# Mutations in an antibody Fv designed against a Paracoccus AsnC-family transcriptional regulator

Target (possibly one domain of the protein): MRPVFVQFRCTPGKTYEVAEAIYDREIVSELYSTSGEYDLMAKIYVPDDQDVGKFLSESLFDIPDIRRTLTTMTFKAF

Starting Fv, numbered sequentially along each chain: VH: QVHLQQSGAELLRPGTSVKMSCKASGYTFKNGRMGWTKQRPGHGLEWIGDINTRLGFINYNEKFKGKATLTADKSSSTAYMQFSSLTSEDSAIYYCARWRFSPVYRTLTYYWGQGTSVTVSS VL: DIILTQDELSNPVTSGESVSISCRSSKSLDPSDLNTLFNWFLQRPGQSPQLLIYLVSNLASGVSDRFSGSGSGTDFTLEISRVKAEDVGVYYCQQLTHGSSTFGGGTKLEIK

Predicted structure:
């Protein structure tokens, strides 16, 4: 498992519902509400043998009220 | 409310396999984890593994990799665990358990099945 | 990776007394980590386990307020006030993460 950070822009007023749905996918170790252009930030586990883009799409694609995402790949923790 | 109904007791010979089931009733089967736990007579609870019933991803206790196989059938709301190459040390009660945590409300629901007794004898 | 160690109770408990059950984690548990939950269960003789306490200190629905949980870091405690015959059984602590779970070895409560 390798961590990937994903930020979510949600439909106004729907951030908590989106947070519940993201957590229910059981791929999240940390989940925060944030200020700025995005409303949520998650640390997500991705299996080492999977394409990150496909994994995230298949895991999160059907959650309503996600307007935009930003995925940050990681290479090494210090 | 969620109710977990496990399959009935099994009496099996060494070297065979067993597949036990855990049928959920309620609306949460697709969202959450179904876990499996072993308890030998006079012993504590030992986690075997969990399956994410929506995505199908499985995590095993390393001790049970290659021994246990977890599957789920969303259409019947049933999770399965198969044990291979049975020995007398596999004689135990096996529990399924379903849980979900809400991060927004910080609440946990946790439901256990009634257990499936497995006896391996020659 | 996480190991939970529970102490044994040396003696049966007198009905009406209070008792403390300890659980020590091999790794410090961060309360802000949603991937790390700490729970307590009771398994009465012949029954499935029952959730008593979740998130260290929260009482599960339908559970007597004679039960309370506390702790932080690596040290956690379940307290039972005014112990009754119905409290007899084995108490397990649990660390629960996404995709894994660890139980303590159990602490047997007996009443003399």

Structures and binding outcomes were all computed, and none was measured.

## Phenylalanine in place of heavy-chain Pro103 and isoleucine in place of light-chain Leu34

Predicted affinity increased greatly with these two mutations. In CDR-H3, Pro103 had only rested against target Tyr23. Phe103 also reached target Leu31 and formed a backbone hydrogen bond to target Glu20, plausibly because it has the amide hydrogen that proline lacks. In CDR-L1, Ile34 kept the backbone hydrogen bond to target Tyr23 but traded contact with Leu31 for Tyr23, Ser29 and Glu30. Light-chain Asn35 gained a hydrogen bond to the backbone of target Val28, while heavy-chain Arg33 lost its packing against target Glu26.

Neither mutation could be credited alone. Both entered the reference, the best design so far, on which each trial was built and against which it was judged.

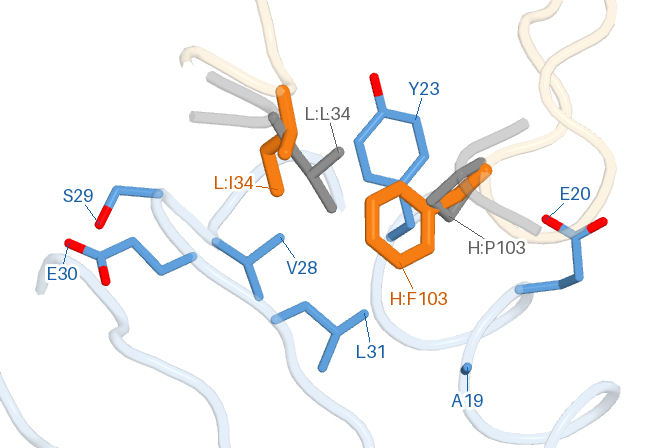
Heavy-chain Phe103 and light-chain Ile34 near target Glu20, Tyr23 and Leu31, with old side chains gray, new ones orange and target residues blue. Only one of the repeated predictions is pictured each time, with dashes for its possible hydrogen bonds; the text goes by what most predictions agree on, which may be fewer bonds.

## Arginine in place of light-chain Asn35 and phenylalanine in place of light-chain His98

The pair was predicted to weaken binding and was dropped. Arg35 lay against target Val28 and Ser29 without asparagine's hydrogen bond. In CDR-L3, Phe98 touched target Tyr23 and Glu26 as histidine had. Either loss of polar chemistry could have mattered.

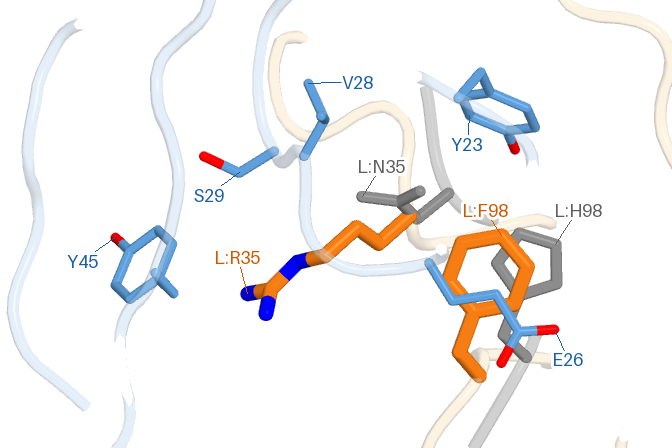
Light-chain Arg35 and Phe98 with target Tyr23, Glu26, Val28 and Ser29.

## Serine in place of Arg33, lysine in place of Arg100 and alanine in place of Ser102 in the heavy chain

This variant was expected to be a much weaker binder and was discarded. Arg33 in CDR-H1 had formed a salt bridge with target Glu26. In CDR-H3, Arg100 had paired with Glu20 and Asp24 of the target helix, and Ser102 had hydrogen-bonded to Glu20. No reliable complex was predicted, perhaps because several partners of these acidic residues changed at once.

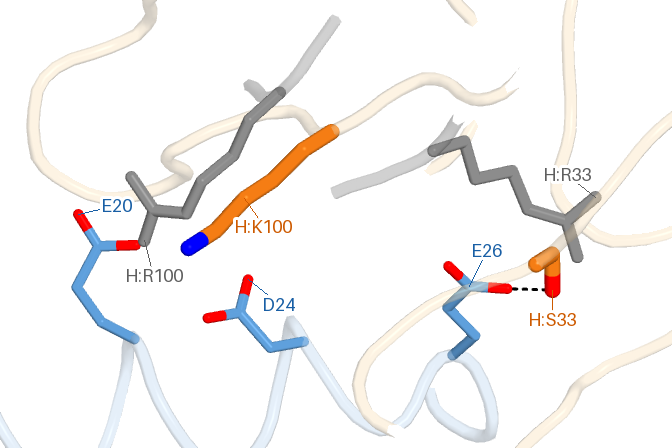
Heavy-chain Ser33 and Lys100 with target Glu20, Asp24 and Glu26.

## Tyrosine in place of heavy-chain Arg100 and asparagine in place of light-chain Ser32

Predicted affinity decreased sharply, and the reference stood. Neutral tyrosine could not reproduce arginine's salt bridges to target Glu20 and Asp24, while Ser32 in CDR-L1 had no consistent target contact. The variant's placement was too uncertain to show what either new residue did.

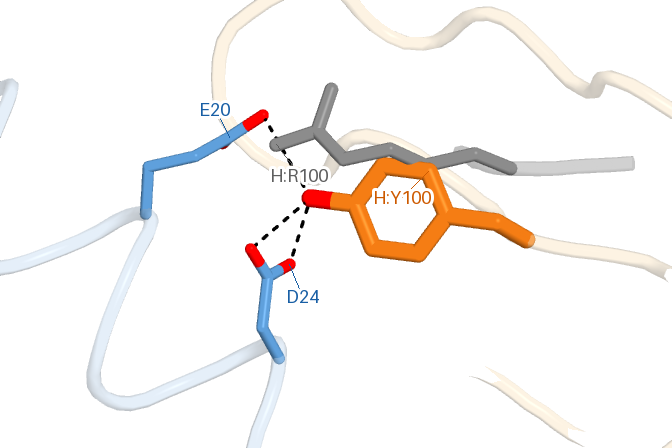
Heavy-chain Tyr100 with target Glu20 and Asp24.

## Lysine in place of heavy-chain Arg54, aspartate in place of heavy-chain Tyr105 and tryptophan in place of light-chain Asn35

Together these were predicted to be very harmful, and none was kept. Arg54 in CDR-H2 had sat near the like-charged target Arg25, and Tyr105 in CDR-H3 had grazed target Tyr16 and Glu20. Aspartate might have repelled Glu20, and tryptophan might have been too bulky at target Val28, but no dependable binding geometry emerged to test either idea.

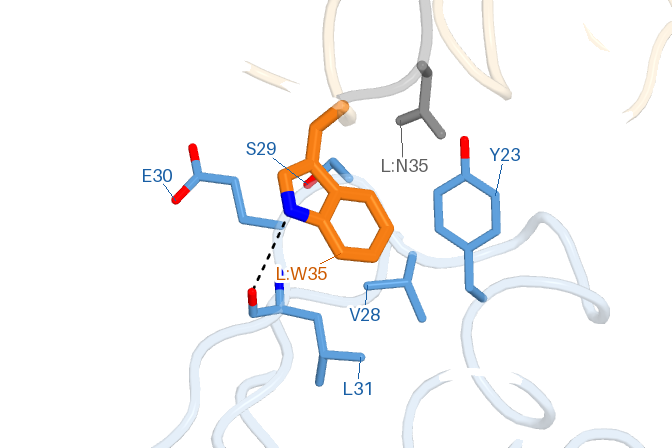
Light-chain Trp35 with target Tyr23, Val28 and Ser29.

## Glycine in place of Asn52 and isoleucine in place of Phe57 in the heavy chain

This CDR-H2 variant was inferior by the score and was set aside. Asn52 had packed against target Glu26 and hydrogen-bonded to it, whereas glycine hardly reached it. Ile57, like phenylalanine, only brushed the target loop. New packing of heavy-chain Arg33 on target Glu26 and heavy-chain Leu55 on target Ser59 apparently did not compensate.

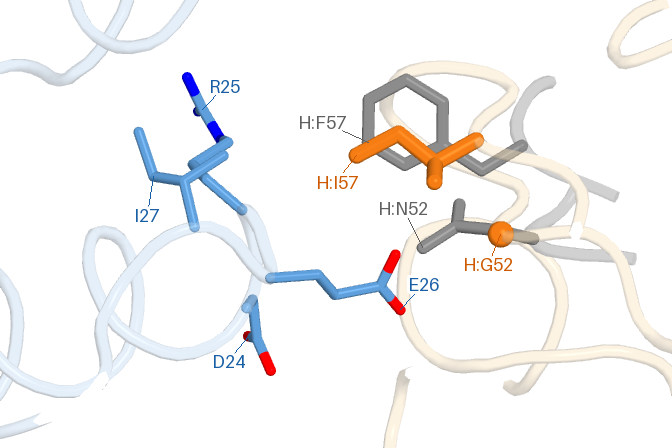
Heavy-chain Gly52 and Ile57 with target Arg25, Glu26 and Ile27.

## Lysine in place of heavy-chain Phe57, tyrosine in place of heavy-chain Arg100 and asparagine in place of light-chain Ser32

The combination was predicted to strengthen binding, and all three mutations entered the reference. Where phenylalanine had scarcely touched, Lys57 hydrogen-bonded to the backbone of target Arg25 and Glu26. An amino group suits exposed carbonyls such as those at a helix end. Tyr100 replaced the salt bridges with hydrogen bonds to target Glu20 and Asp24 and packed against Asp24. Asn32 made no lasting contact.

Tyr100 and Asn32 had fared badly without Lys57, so the lysine made the difference in this combination, although it was never tried alone.

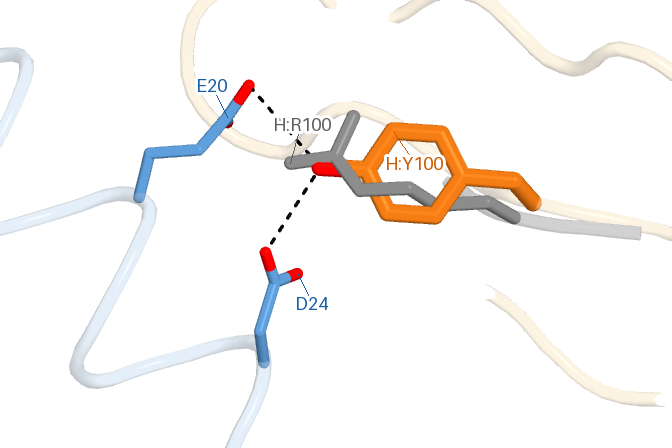
Heavy-chain Tyr100 beside target Glu20 and Asp24.

## Glycine in place of heavy-chain Asn52

Alone, this mutation decreased predicted affinity greatly and was rejected. Both the hydrogen bond and the packing with target Glu26 disappeared, and heavy-chain Lys57 lost its bond to the backbone of target Arg25. Asn52 therefore seemed to hold Glu26 and help position the neighbouring contacts.

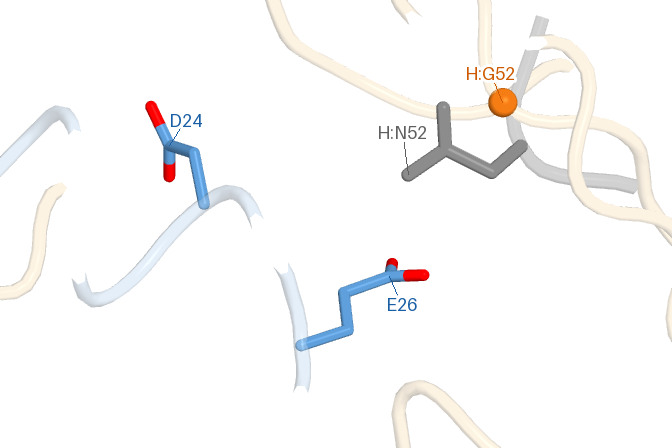
Heavy-chain Gly52 with target Asp24 and Glu26.

## Serine in place of light-chain Thr97

Removing this methyl group from CDR-L3 was predicted to be helpful, and Ser97 joined the reference. Neither residue touched the target consistently, so the contacts did not explain the gain.

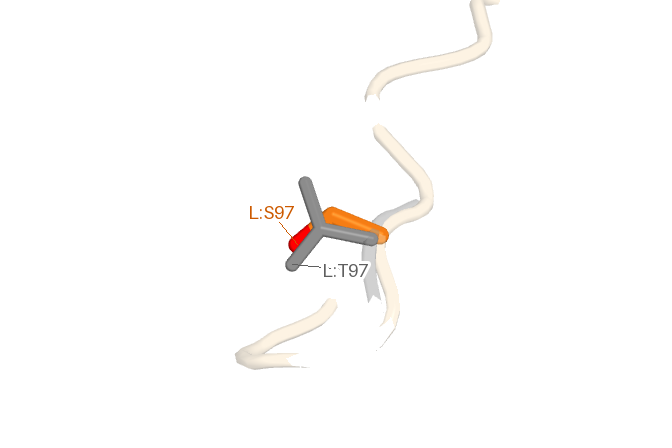
Light-chain Ser97, with no target residue near enough to draw.

## Arginine in place of Asn35, proline in place of Asn58 and phenylalanine in place of His98 in the light chain

A weaker binder was expected from this trial, and the reference was unchanged. Arg35 again exchanged the hydrogen bond to target Val28 for packing, while Phe98 kept histidine's neighbours. Position 58, in CDR-L2, had no regular target contact with either residue. A new bond between the backbones of light-chain Ile34 and target Ser29 was apparently insufficient.

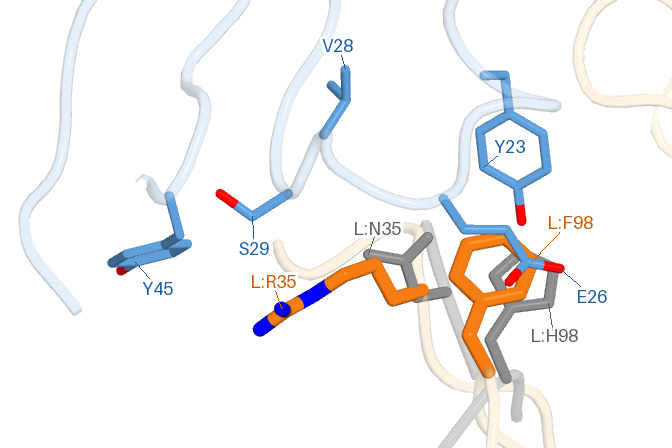
Light-chain Arg35 and Phe98 near target Tyr23, Glu26, Val28 and Ser29.

## Tyrosine in place of light-chain His98

Tyrosine was predicted to weaken binding markedly and was not retained. It met the same target residues, Tyr23 and Glu26, leaving the loss unexplained by contacts. The larger ring may have fitted less well.

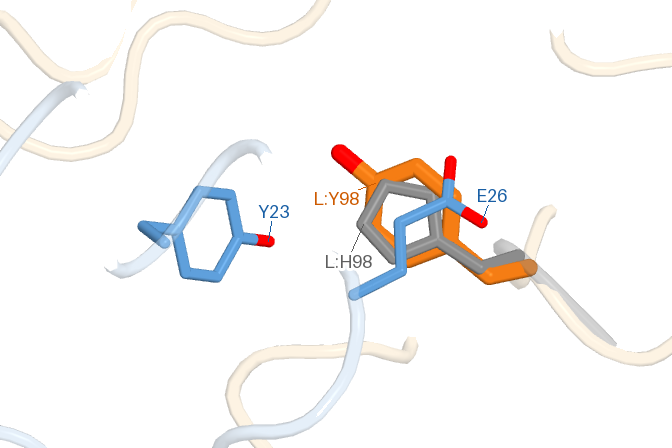
Light-chain Tyr98 with target Tyr23 and Glu26.

## Proline in place of Ser57 and phenylalanine in place of His98 in the light chain

By the score this pair was far inferior, and it was dropped. Phe98 still lay against target Tyr23 and Glu26, and position 57 made no sustained target contact before or after. Proline may have strained CDR-L2, but the contacts offered no explanation.

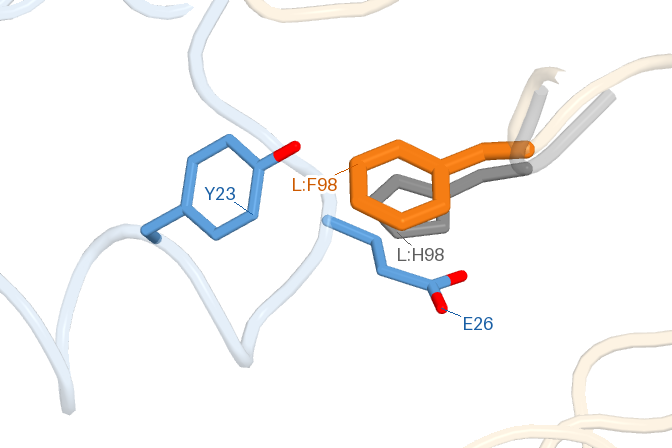
Light-chain Phe98 with target Tyr23 and Glu26.

## Arginine in place of light-chain Asn35

Predicted affinity decreased with this single mutation, so asparagine stayed. Arg35 spread over target Val28, Ser29 and Tyr45, and light-chain Ile34 gained a backbone bond with Ser29. However, the hydrogen bond to Val28 was lost, as was that from heavy-chain Lys57 to the backbone of target Glu26. A short, well-placed amide seemed preferable to broader packing.

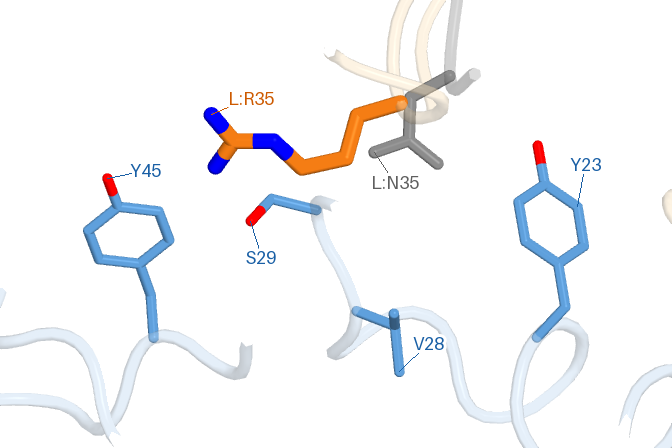
Light-chain Arg35 with target Val28, Ser29 and Tyr45.

## Glycine in place of Asn52, isoleucine in place of Leu55 and glycine in place of Phe101 in the heavy chain

These mutations were predicted to be severely harmful and were discarded. The glycines removed side chains that had engaged target Glu26 and Tyr23, and isoleucine reshaped a CDR-H2 residue that had rested on target Arg25 and Glu26. The complex could not be modelled reliably. Since Gly52 alone had caused a large predicted loss, the other two could not be judged.

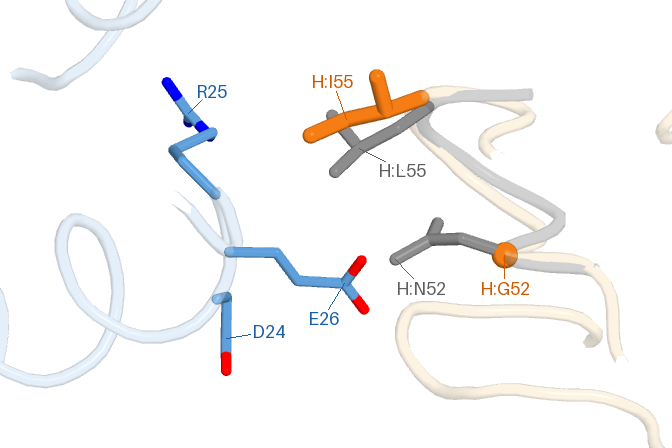
Heavy-chain Gly52 and Ile55, overlaid on the earlier design's pose, with target Asp24, Arg25 and Glu26.

## Phenylalanine in place of light-chain His98

On its own, phenylalanine was predicted to weaken binding and was not adopted. Packing on target Tyr23 and Glu26 persisted, and heavy-chain Asn31 even gained a hydrogen bond to target Asp24, so the contacts did not account for the result. With tyrosine also disfavored, histidine's smaller, polar ring probably suited this site better. The larger predicted loss when light-chain Pro57 was also present suggested that the proline added its own cost.

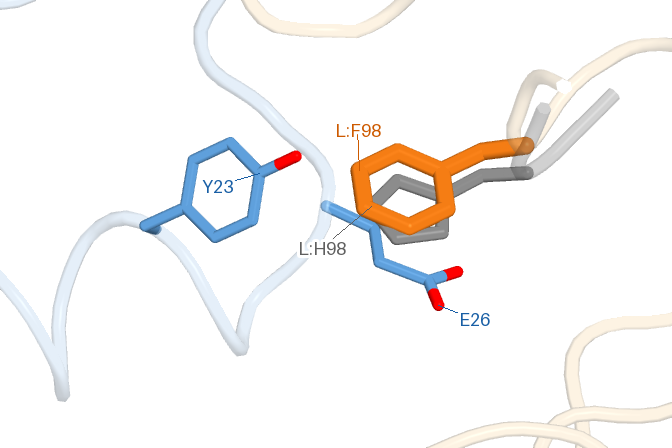
Light-chain Phe98 beside target Tyr23 and Glu26.

## Tryptophan in place of Arg33, threonine in place of Phe103 and methionine in place of Val104 in the heavy chain

The result was expected to be a far weaker binder and was rejected. The mutations removed the charge paired with target Glu26 and the ring covering target Tyr23 and Leu31. They also replaced the CDR-H3 valine that had packed on target Tyr16 and Glu20. No trustworthy arrangement was predicted, and their separate effects remained unknown.

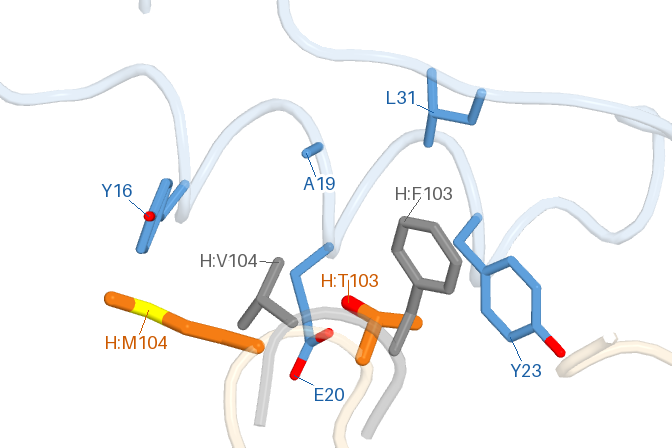
Heavy-chain Thr103 and Met104, overlaid on the earlier design's pose, with target Tyr16, Glu20, Tyr23 and Leu31.

## Arginine in place of light-chain Asn35 and phenylalanine in place of light-chain His98

Repeated on the current reference, this pair decreased predicted affinity and was dropped, as each mutation had been alone. Phe98 kept histidine's contacts, but the hydrogen bonds from light-chain position 35 to target Val28 and from heavy-chain Lys57 to target Glu26 were lost. A new bond from heavy-chain Asn31 to target Asp24 seemingly failed to offset them.

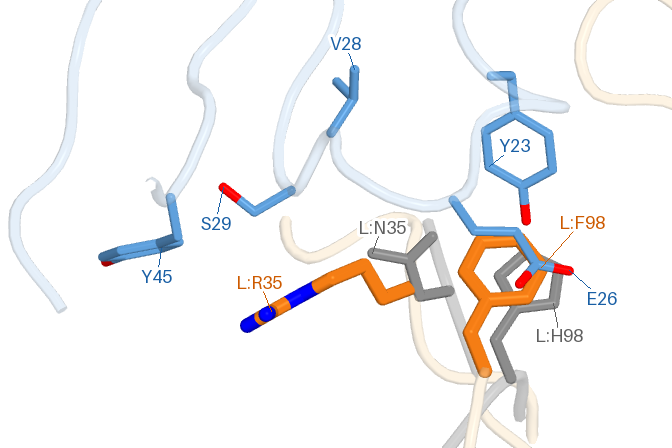
Light-chain Arg35 and Phe98 beside target Tyr23, Glu26, Val28 and Ser29.

## The resulting design and the target's preferences

The best design carried heavy-chain Lys57, Tyr100 and Phe103 with light-chain Asn32, Ile34 and Ser97. Its interface was modelled with confidence, and its predicted affinity was far above that of the starting Fv.

Final sequence: VH: QVHLQQSGAELLRPGTSVKMSCKASGYTFKNGRMGWTKQRPGHGLEWIGDINTRLGKINYNEKFKGKATLTADKSSSTAYMQFSSLTSEDSAIYYCARWYFSFVYRTLTYYWGQGTSVTVSS VL: DIILTQDELSNPVTSGESVSISCRSSKSLDPNDINTLFNWFLQRPGQSPQLLIYLVSNLASGVSDRFSGSGSGTDFTLEISRVKAEDVGVYYCQQLSHGSSTFGGGTKLEIK

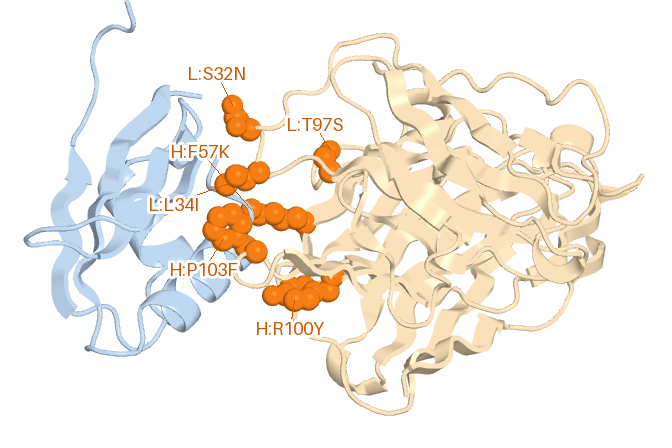
The final complex, with the target pale blue, the binder pale orange and side chains that differ from the start as orange spheres.

The predictions favored nonpolar side chains around target Tyr23, supplied by heavy-chain Phe101 and Phe103 and light-chain Ile34, with heavy-chain Val104 against target Tyr16. The surrounding acids and exposed backbone called for hydrogen-bond donors. Heavy-chain Tyr100 and Ser102 served the Glu20 and Asp24 patch, with the tyrosine favored only alongside Lys57. Heavy-chain Arg33 and Asn52 held target Glu26, Lys57 bound the backbone of Arg25 and Glu26, and Arg54 paired with target Asp62. Several of these positions were varied only in groups, so their individual importance remained uncertain.

Single mutations gave the clearest guidance. The predictions favored asparagine at heavy-chain 52 and light-chain 35, serine at light-chain 97 and histidine at light-chain 98. They argued against glycine at heavy-chain 52, arginine at light-chain 35 and larger aromatic rings at light-chain 98, and more generally against trading a well-placed hydrogen bond for extra packing.